# An antibody Fv interface with a bacterial carrier domain-containing protein

The target was a bacterial carrier domain-containing protein: MERKILLAELNSIFSDVFDNENLKISETTTSADVEGWDSLAHITLIAEIEEAFKMKFMMKDVIGMKNVGEMLDIIERETA

The starting antibody Fv, numbered sequentially along each chain, was: VH: QVQLQESGPGLVKPSETLSLTCTVSGFSFSNQYYHWVRQAPGKGLEWLGVINLFATVRYNTPFTSRLTISVDTSKNQFSLKLSSVTAADTAVYYCARGPYTIMRHWGQGTLVTVSS VL: EIVLTQSPDFQSVTPKEKVTITCRASQSVSRRLHWYQQKPDQSPKLLIKHASQLLSGIPSRFSGSGSGTDFTLTINSLEAEDAATYYCQQSSNKHYTFGQGTKLEIK

Predicted complex (target, then binder):
């Protein structure tokens, strides 16, 4: 899947999880940039991504990812 | 405010192609999903398919051979073509828009009757 | 394909009563189960997303619960304006299905 298409699909998941149709993410987006992105929302977001792409995050990746760009890297690796 | 409006012929002859367009007004984001849903008279809702602004589609399985959904981002429109229609395709057709999991905004619906 | 089966198909109810509608999925949909209201001659309207999250502007008498395969929509004190058909919808794997609907009428 092309990375820009993956980012658009991920943005749709973010919009749903954070209840914000106007939310626009980029590869540099962090939890500090998104209102409501606390540890509980992170776990919810991970679960939604796993279902959407039929993949699993390793716990080290859940804990260690720093931004959306790293999230995209992991998704690409785990869906290759 | 996001608004959706279905347009197209209300009467289609059997064996012909049903063709509808949904015009989206207000603002829209490329992170949204655009759906077609229909409802036969007195019946429930039936999801037909979905498209994103990159023209990636998913069709409900019974319709994969007859259904084409397309998008024209320059006009903020997406379209449905359903080939080889029969009386069983008589329904109110809705377009809808939302994020990945839900259909947040719906058009008014348009009745399409398949009759000779 | 994930089949959603609602119960009951139809219920005649008195205002102020508590109404419970169920939706059972043929396989787990986790919390990806959403509820819509459709009044006569109107488009469907989203009430609840992700099993239990009430949308802004929806009266608090509506609530949802469940996870996995068994889900419930509750109207705690029915109003006359709640006469409508209610649909559950699942969103697993970008393949969306609706339940067959539950019609509520006022006695």
């Amino acid at each position: 899947m092309e990375r820009k298409i993956l980012l658009a699909e991920l943005n749709s998941i973010f919009s749903d999880v954070f209840d914000n149709e106007n939310l626009k993410i980029s590869e540099t987006t962090t939890s500090a940039d998104v209102e409501g992105w606390d540890s509980l929302a992170h776990i919810t977001l991970i679960a939604e991504i796993e279902e959407a792409f039929k993949m699993k995050f390793m716990m080290k990746d859940v804990i260690g990812m720093k931004n959306v760009g790293e999230m995209l890297d992991i998704i690409e690796r785990e869906t290759a | 405010q996001v608004q959706l409006q279905e347009s197209g012929p209300g009467l289609v002859k059997p064996s012909e192609t049903l063709s509808l367009t949904c015009t989206v007004s207000g603002f829209s984001f490329s992170n949204q999903y655009y759906h077609w849903v229909r409802q036969a008279p007195g019946k429930g809702l039936e999801w037909l398919g979905v498209i994103n602004l990159f023209a990636t589609v998913r069709y409900n399985t019974p319709f994969t051979s007859r259904l084409t959904i397309s998008v024209d981002t320059s006009k903020n429109q997406f379209s449905l073509k359903l080939s080889s229609v029969t009386a069983a395709d008589t329904a109110v057709y809705y377009c809808a828009r939302g994020p990945y999991t839900i259909m947040r905004h719906w058009g008014q619906g348009t009745l399409v009757t398949v009759s000779s | 394909e994930i089949v959603l089966t609602q119960s009951p198909d139809f219920q005649s109810v008195t205002p102020k009563e508590k109404v419970t509608i169920t939706c059972r999925a043929s396989q787990s949909v986790s919390r990806r189960l959403h509820w819509y209201q459709q009044k006569p001659d109107q488009s469907p309207k989203l009430l609840i997303k992700h099993a239990s999250q009430l949308l802004s502007g929806i009266p608090s008498r509506f609530s949802g619960s469940g996870s996995g395969t068994d889900f419930t929509l509750t109207i705690n004190s029915l109003e006359a304006e709640d006469a409508a058909t209610y649909y559950c919808q699942q969103s697993s794997n970008k393949h969306y299905t609706f339940g067959q609907g539950t019609k509520l009428e006022i006695k």

All structures and outcomes were computed, and none was measured experimentally.

## Heavy-chain loops at the target's first helix

In step 1, heavy N31D + Y100K came out behind the starting design in the prediction. Heavy Tyr100 had made a backbone hydrogen bond to target Ser12 and lain against Ser12, Ile13 and Ala52, while heavy Asn31 had only grazed the target. The variant could not be placed reliably. Lysine may have suited that partly nonpolar patch poorly, but the two replacements were not separated.

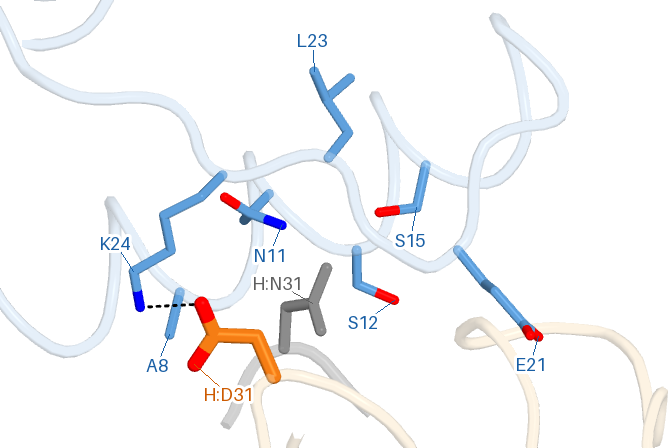
Heavy N31D is shown with the old side chain gray, the new one orange and target residues, including Ala8, Asn11 and Ser12, blue. Dashes in these pictures mark polar contacts in a single prediction; the text follows the consensus of the predictions, so the two can differ.

Step 2, heavy L53E, came out ahead and became the incumbent, the design on which further replacements were made. The leucine had no consistent contact, and the glutamate only brushed target Ala8. Heavy Asn31 gained a hydrogen bond to target Asn11, while heavy Thr101 lost one to target Asp16 and light Lys94 lost its salt bridge to target Glu9. These contacts did not readily explain the gain.

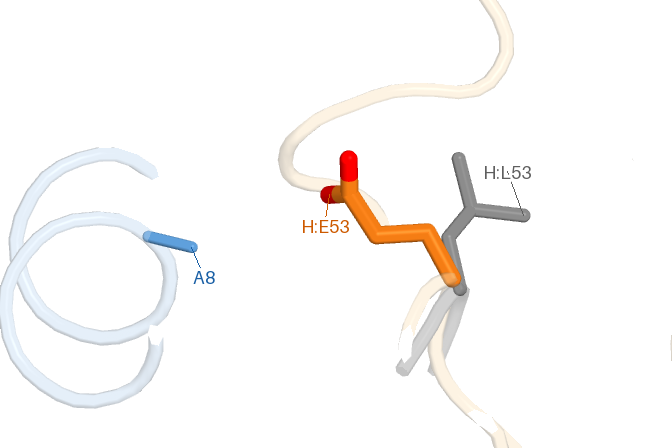
Heavy L53E is shown beside target Ala8.

## The target's acidic side chains

Heavy I102K + light R32N fell far behind the incumbent in step 3. Light Arg32 had formed a salt bridge with target Glu48 and rested against Glu51, whereas heavy Ile102 had scarcely reached target Asp16. No dependable model of the complex emerged. Asparagine may have been too short to stand in for arginine, although the lysine could also have contributed.

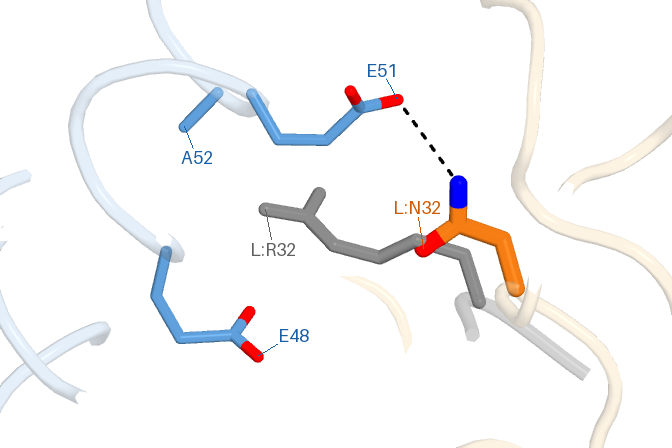
Light R32N is shown with target Glu48, Glu51 and Ala52.

In step 4, heavy Y33K + light R32Y came out far ahead in the prediction, and both replacements were kept. Heavy Lys33 turned a hydrogen bond with target Glu9 into a salt bridge. Light Tyr32 made the opposite trade at target Glu48 and still lay against Glu51. Heavy Pro99 gained contact with target Glu21, and the packing of heavy Tyr100 shifted from target Ser12 to Asp16. Charge pairing at one site and a broad, hydrogen-bonding ring at the other were both plausible benefits, but neither was isolated.

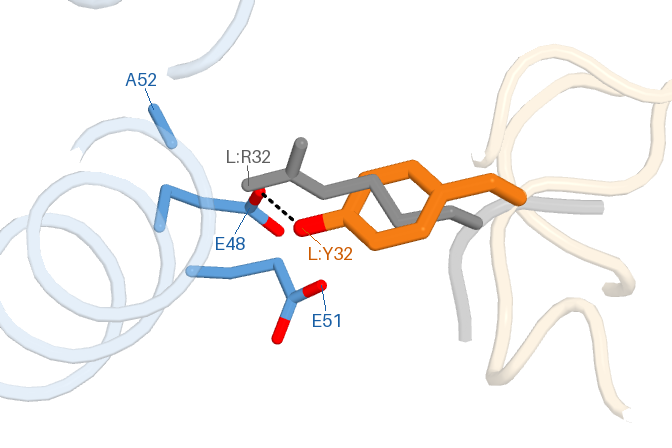
Light R32Y is shown with target Glu48, Glu51 and Ala52.

Step 5 introduced heavy H105W + light H50E and finished far behind. Heavy His105 had been hydrogen-bonded to target Glu21, and light His50 to target Asp16. The variant's placement was uncertain, so repulsion between the new glutamate and target Asp16, or crowding by tryptophan, could only be suspected.

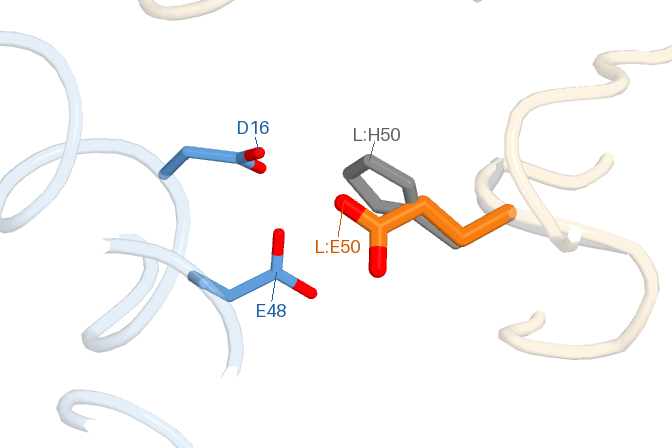
Light H50E, superimposed on the earlier design's pose, is shown with target Asp16 and Glu48.

Light R31Y came out behind in step 6. The arginine's salt bridge with target Glu48 gave way to a hydrogen bond and packing from tyrosine. With neighboring light position 32 already neutral, a positive charge here probably mattered more than added surface.

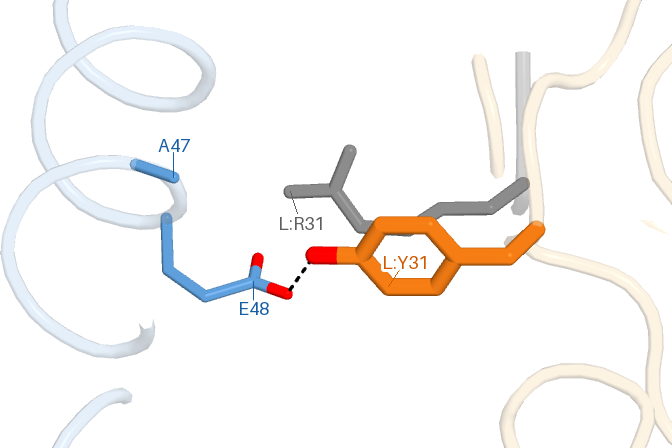
Light R31Y is shown with target Ala47 and Glu48.

## Heavy position 54 and the CDR1 loops

The prediction put heavy S28I + F54I behind the incumbent in step 7. Heavy Ile28, lacking a hydroxyl, lost the serine's hydrogen bond to target Lys24. Heavy Ile54 reached only target Ile5, where phenylalanine had also covered Ala8. Heavy Asn31 shifted its hydrogen bond from target Asn11 to Ser15, and heavy Phe27 lost contact with target Asn22. Either replacement could have been costly.

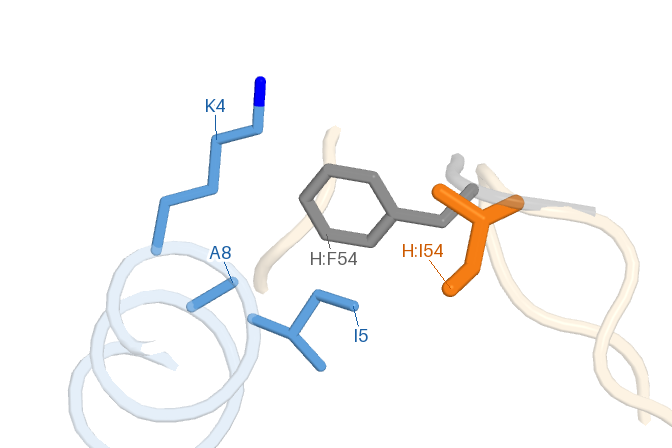
Heavy F54I is shown with target Lys4, Ile5 and Ala8.

In step 8, heavy F54W + light Y32N came out behind. The larger heavy Trp54 leaned on target Lys4 instead of the nonpolar Ile5 and Ala8. Light Asn32 hydrogen-bonded to target Glu51, giving up the tyrosine's packing there and its bond to target Glu48. Both changes may have loosened the fit.

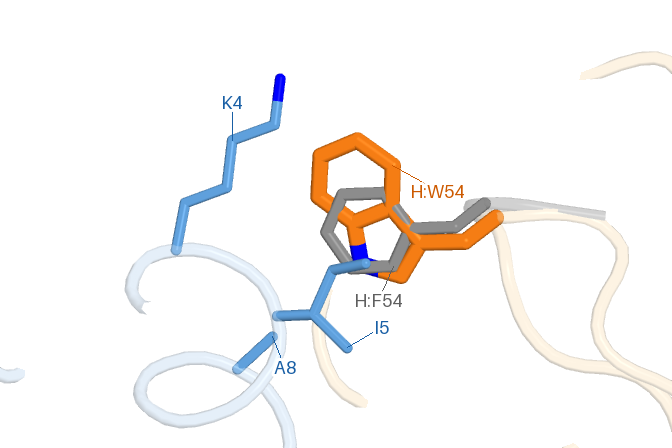
Heavy F54W is shown with target Lys4, Ile5 and Ala8.

Heavy F54M + light R31Y, step 9, landed far behind. Heavy Met54 touched target Lys4 and Ile5 but not Ala8, and light Tyr31 again forfeited the salt bridge to target Glu48. Heavy Asn31 lost its backbone hydrogen bond to target Ser12, and heavy Pro99 its contact with target Glu21. Because light R31Y alone had cost less, methionine probably added to the deficit.

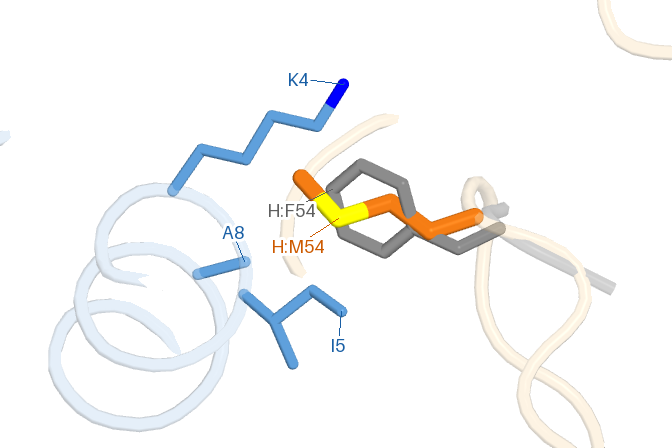
Heavy F54M is shown with target Lys4, Ile5 and Ala8.

With heavy N31R + light Y32D, step 10 came out far behind in the prediction. Heavy Asn31 had nestled against target Ala8 and Asn11, hydrogen-bonding to Asn11 and Ser12, while light Tyr32 had engaged target Glu48 and Glu51. No trustworthy arrangement was found for the variant. Arginine may have been too large for its site, and aspartate may have repelled the two glutamates.

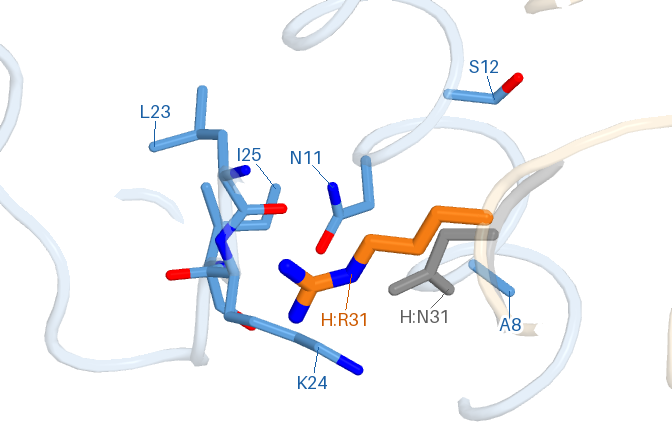
Heavy N31R, superimposed on the earlier design's pose, is shown near target Ala8, Asn11 and Ser12.

## CDR-H3 and the flanking loops

Heavy Y100H came out level with the incumbent in step 11 and was not adopted. Histidine preserved the backbone hydrogen bond to target Ser12 and the packing against Ile13 and Asp16. It no longer reached target Ala52, suggesting that this contact contributed little.

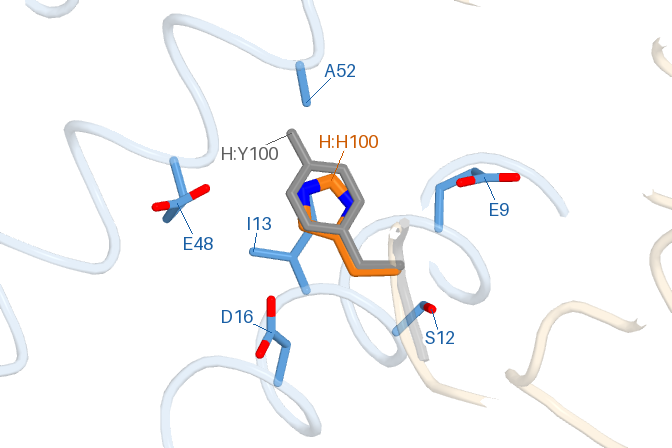
Heavy Y100H is shown near target Ser12, Ile13, Asp16 and Ala52.

In step 12, heavy Q32L + Y100H came out ahead, and both entered the incumbent. Heavy Gln32 had only skimmed target Ser15 and Glu21, whereas leucine settled against Glu21, perhaps along the nonpolar stem of that side chain. Heavy His100 behaved as in step 11. Since it had made no difference alone, the leucine was the likely source of the gain.

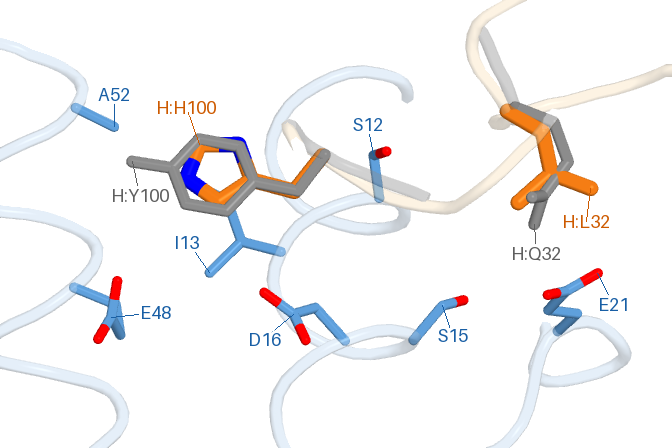
Heavy Q32L + Y100H is shown near target Ser12, Ile13, Ser15, Asp16 and Glu21.

Step 13, heavy F27Y, left the prediction about even, and phenylalanine was retained. Both rings lay against target Asn22, and the added hydroxyl found no partner on the target.

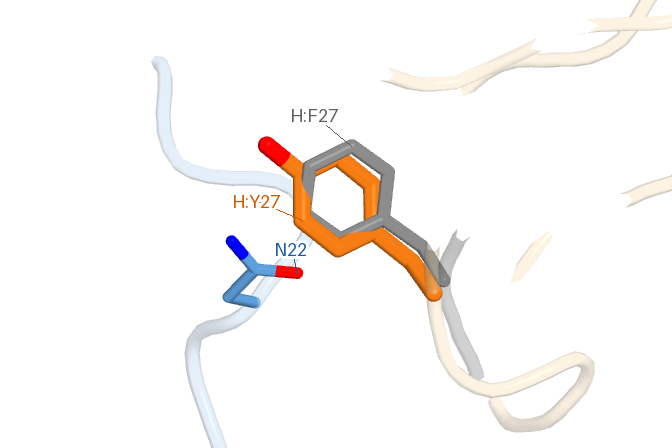
Heavy F27Y is shown beside target Asn22.

Light R31K roughly tied with the incumbent in step 14, so arginine stayed. Lysine maintained the salt bridge with target Glu48. Together with step 6, this suggested that charge mattered more here than exact shape.

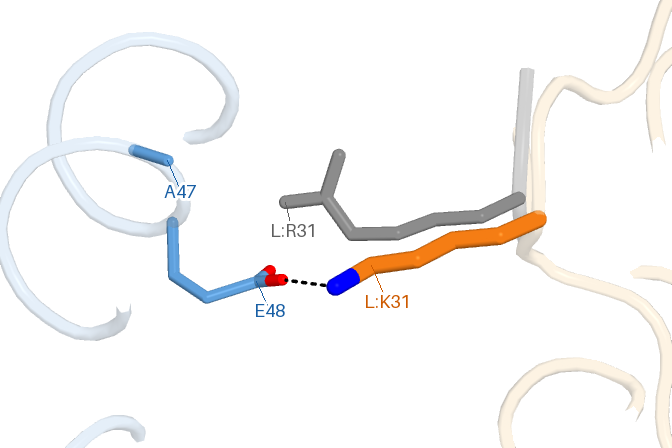
Light R31K is shown with target Ala47 and Glu48.

In step 15, heavy L32H + I102N fell far behind. Heavy His32 made only glancing contact with target Ser15 and Glu21, losing the leucine's packing. Heavy Asn102 gained a hydrogen bond to target Asp16, but heavy Asn31 and His100 both lost their backbone hydrogen bonds to target Ser12, and heavy Pro99 parted from target Glu21. The new polar bond apparently could not offset this wider disturbance.

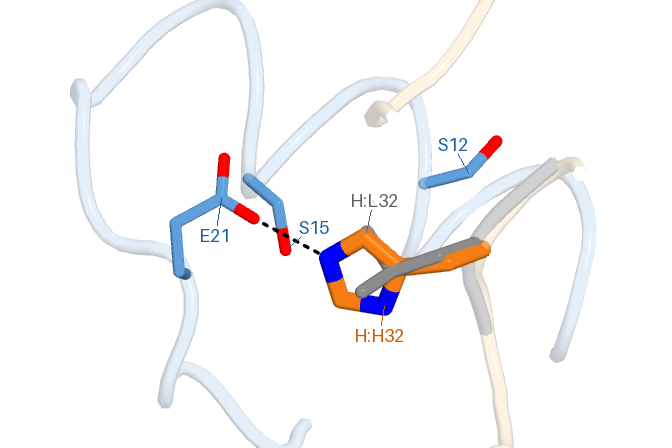
Heavy L32H is shown with target Ser12, Ser15 and Glu21.

The prediction placed heavy S28Y behind in step 16. The incumbent's serine had lightly touched target Lys24, and tyrosine found no lasting contact. Heavy His100 gained a hydrogen bond to target Asp16, while heavy Asn31 left target Ala8 and switched its hydrogen bond from Asn11 to Ser15. The same switch had occurred in step 7, hinting that bulk at heavy position 28 displaced the loop.

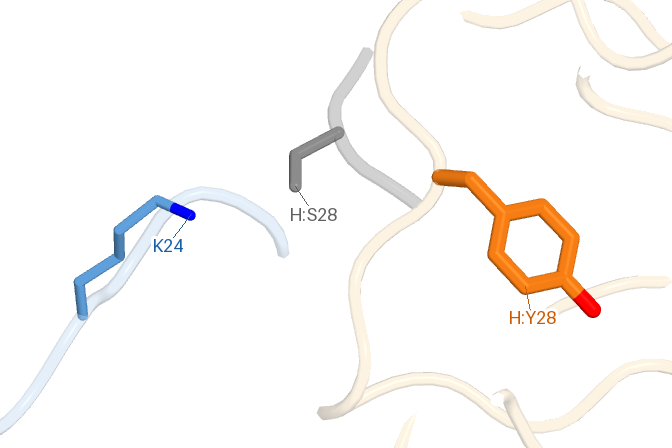
Heavy S28Y is shown beside target Lys24.

Heavy N31S + P99H came out far behind in step 17. Heavy Ser31 hydrogen-bonded to the backbone of target Ala8 instead of to Asn11, and heavy His99 exchanged the proline's contact with target Asp16 for one with Ser12. Although heavy His105 gained packing against target Glu21, heavy Leu32 lost its contact there and heavy Arg97 its salt bridge. Heavy Phe27 also left target Asn22. Removing the rigid proline may have reshaped CDR-H3, but its effect was not separated from that of the serine.

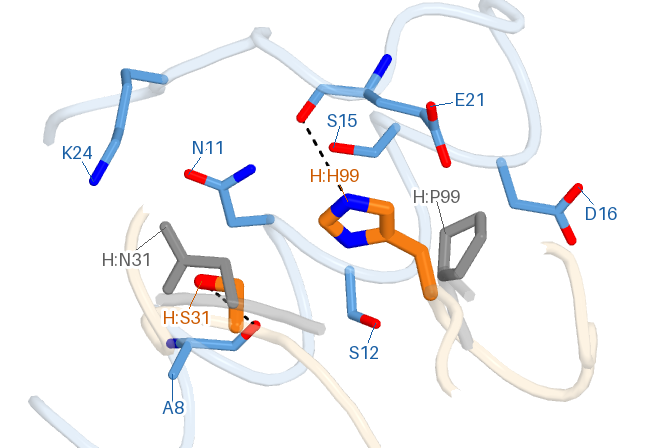
Heavy N31S + P99H is shown near target Ala8, Asn11, Ser12, Asp16 and Glu21.

## The interface as a whole

The best design was that of step 12, which came out far ahead of the start in the prediction. It carried heavy Q32L + Y33K + L53E + Y100H and light R32Y, and its interface was modelled with confidence.

Its sequence was: VH: QVQLQESGPGLVKPSETLSLTCTVSGFSFSNLKYHWVRQAPGKGLEWLGVINEFATVRYNTPFTSRLTISVDTSKNQFSLKLSSVTAADTAVYYCARGPHTIMRHWGQGTLVTVSS VL: EIVLTQSPDFQSVTPKEKVTITCRASQSVSRYLHWYQQKPDQSPKLLIKHASQLLSGIPSRFSGSGSGTDFTLTINSLEAEDAATYYCQQSSNKHYTFGQGTKLEIK

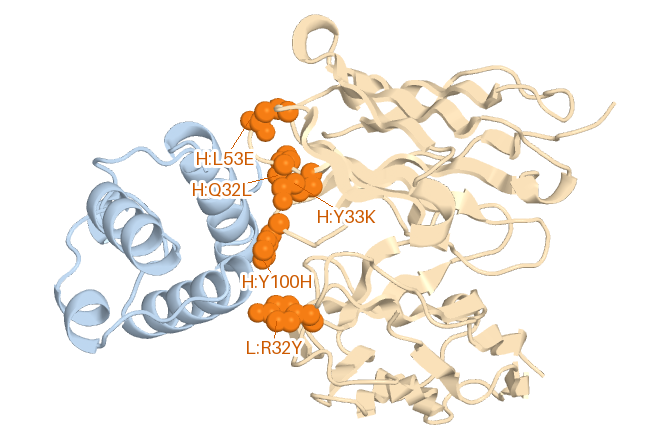
The whole final complex is shown with the target pale blue, the binder pale orange and the side chains that differ from the start as orange spheres.

The predictions favored a binder that met the target's acidic residues with positive charges and hydrogen-bond donors. Heavy Lys33 paired with target Glu9, heavy Arg97 and His105 with target Glu21, light Lys49 with target Asp16 and Asp19, and light His50 with target Asp16. Target Glu48 was best served by arginine or lysine at light position 31 alongside light Tyr32.

They also favored a close fit along the target's first helix and the loop beyond it. Heavy Phe54 covered target Ile5 and Ala8, heavy Asn31 bonded to target Asn11 and Ser12, and heavy Leu32 and Pro99 rested against target Glu21. Heavy position 100 accepted tyrosine or histidine, and heavy position 27 phenylalanine or tyrosine. Glutamate was preferred to leucine at heavy position 53, for no evident structural reason.

The clearest changes to avoid were loss of the positive charge at light position 31 and added bulk at heavy position 28. Less certainly, because these replacements came in pairs, the predictions disfavored acidic side chains facing the target's carboxylates, short side chains at light position 32, and replacement of heavy Asn31, Phe54 or Pro99.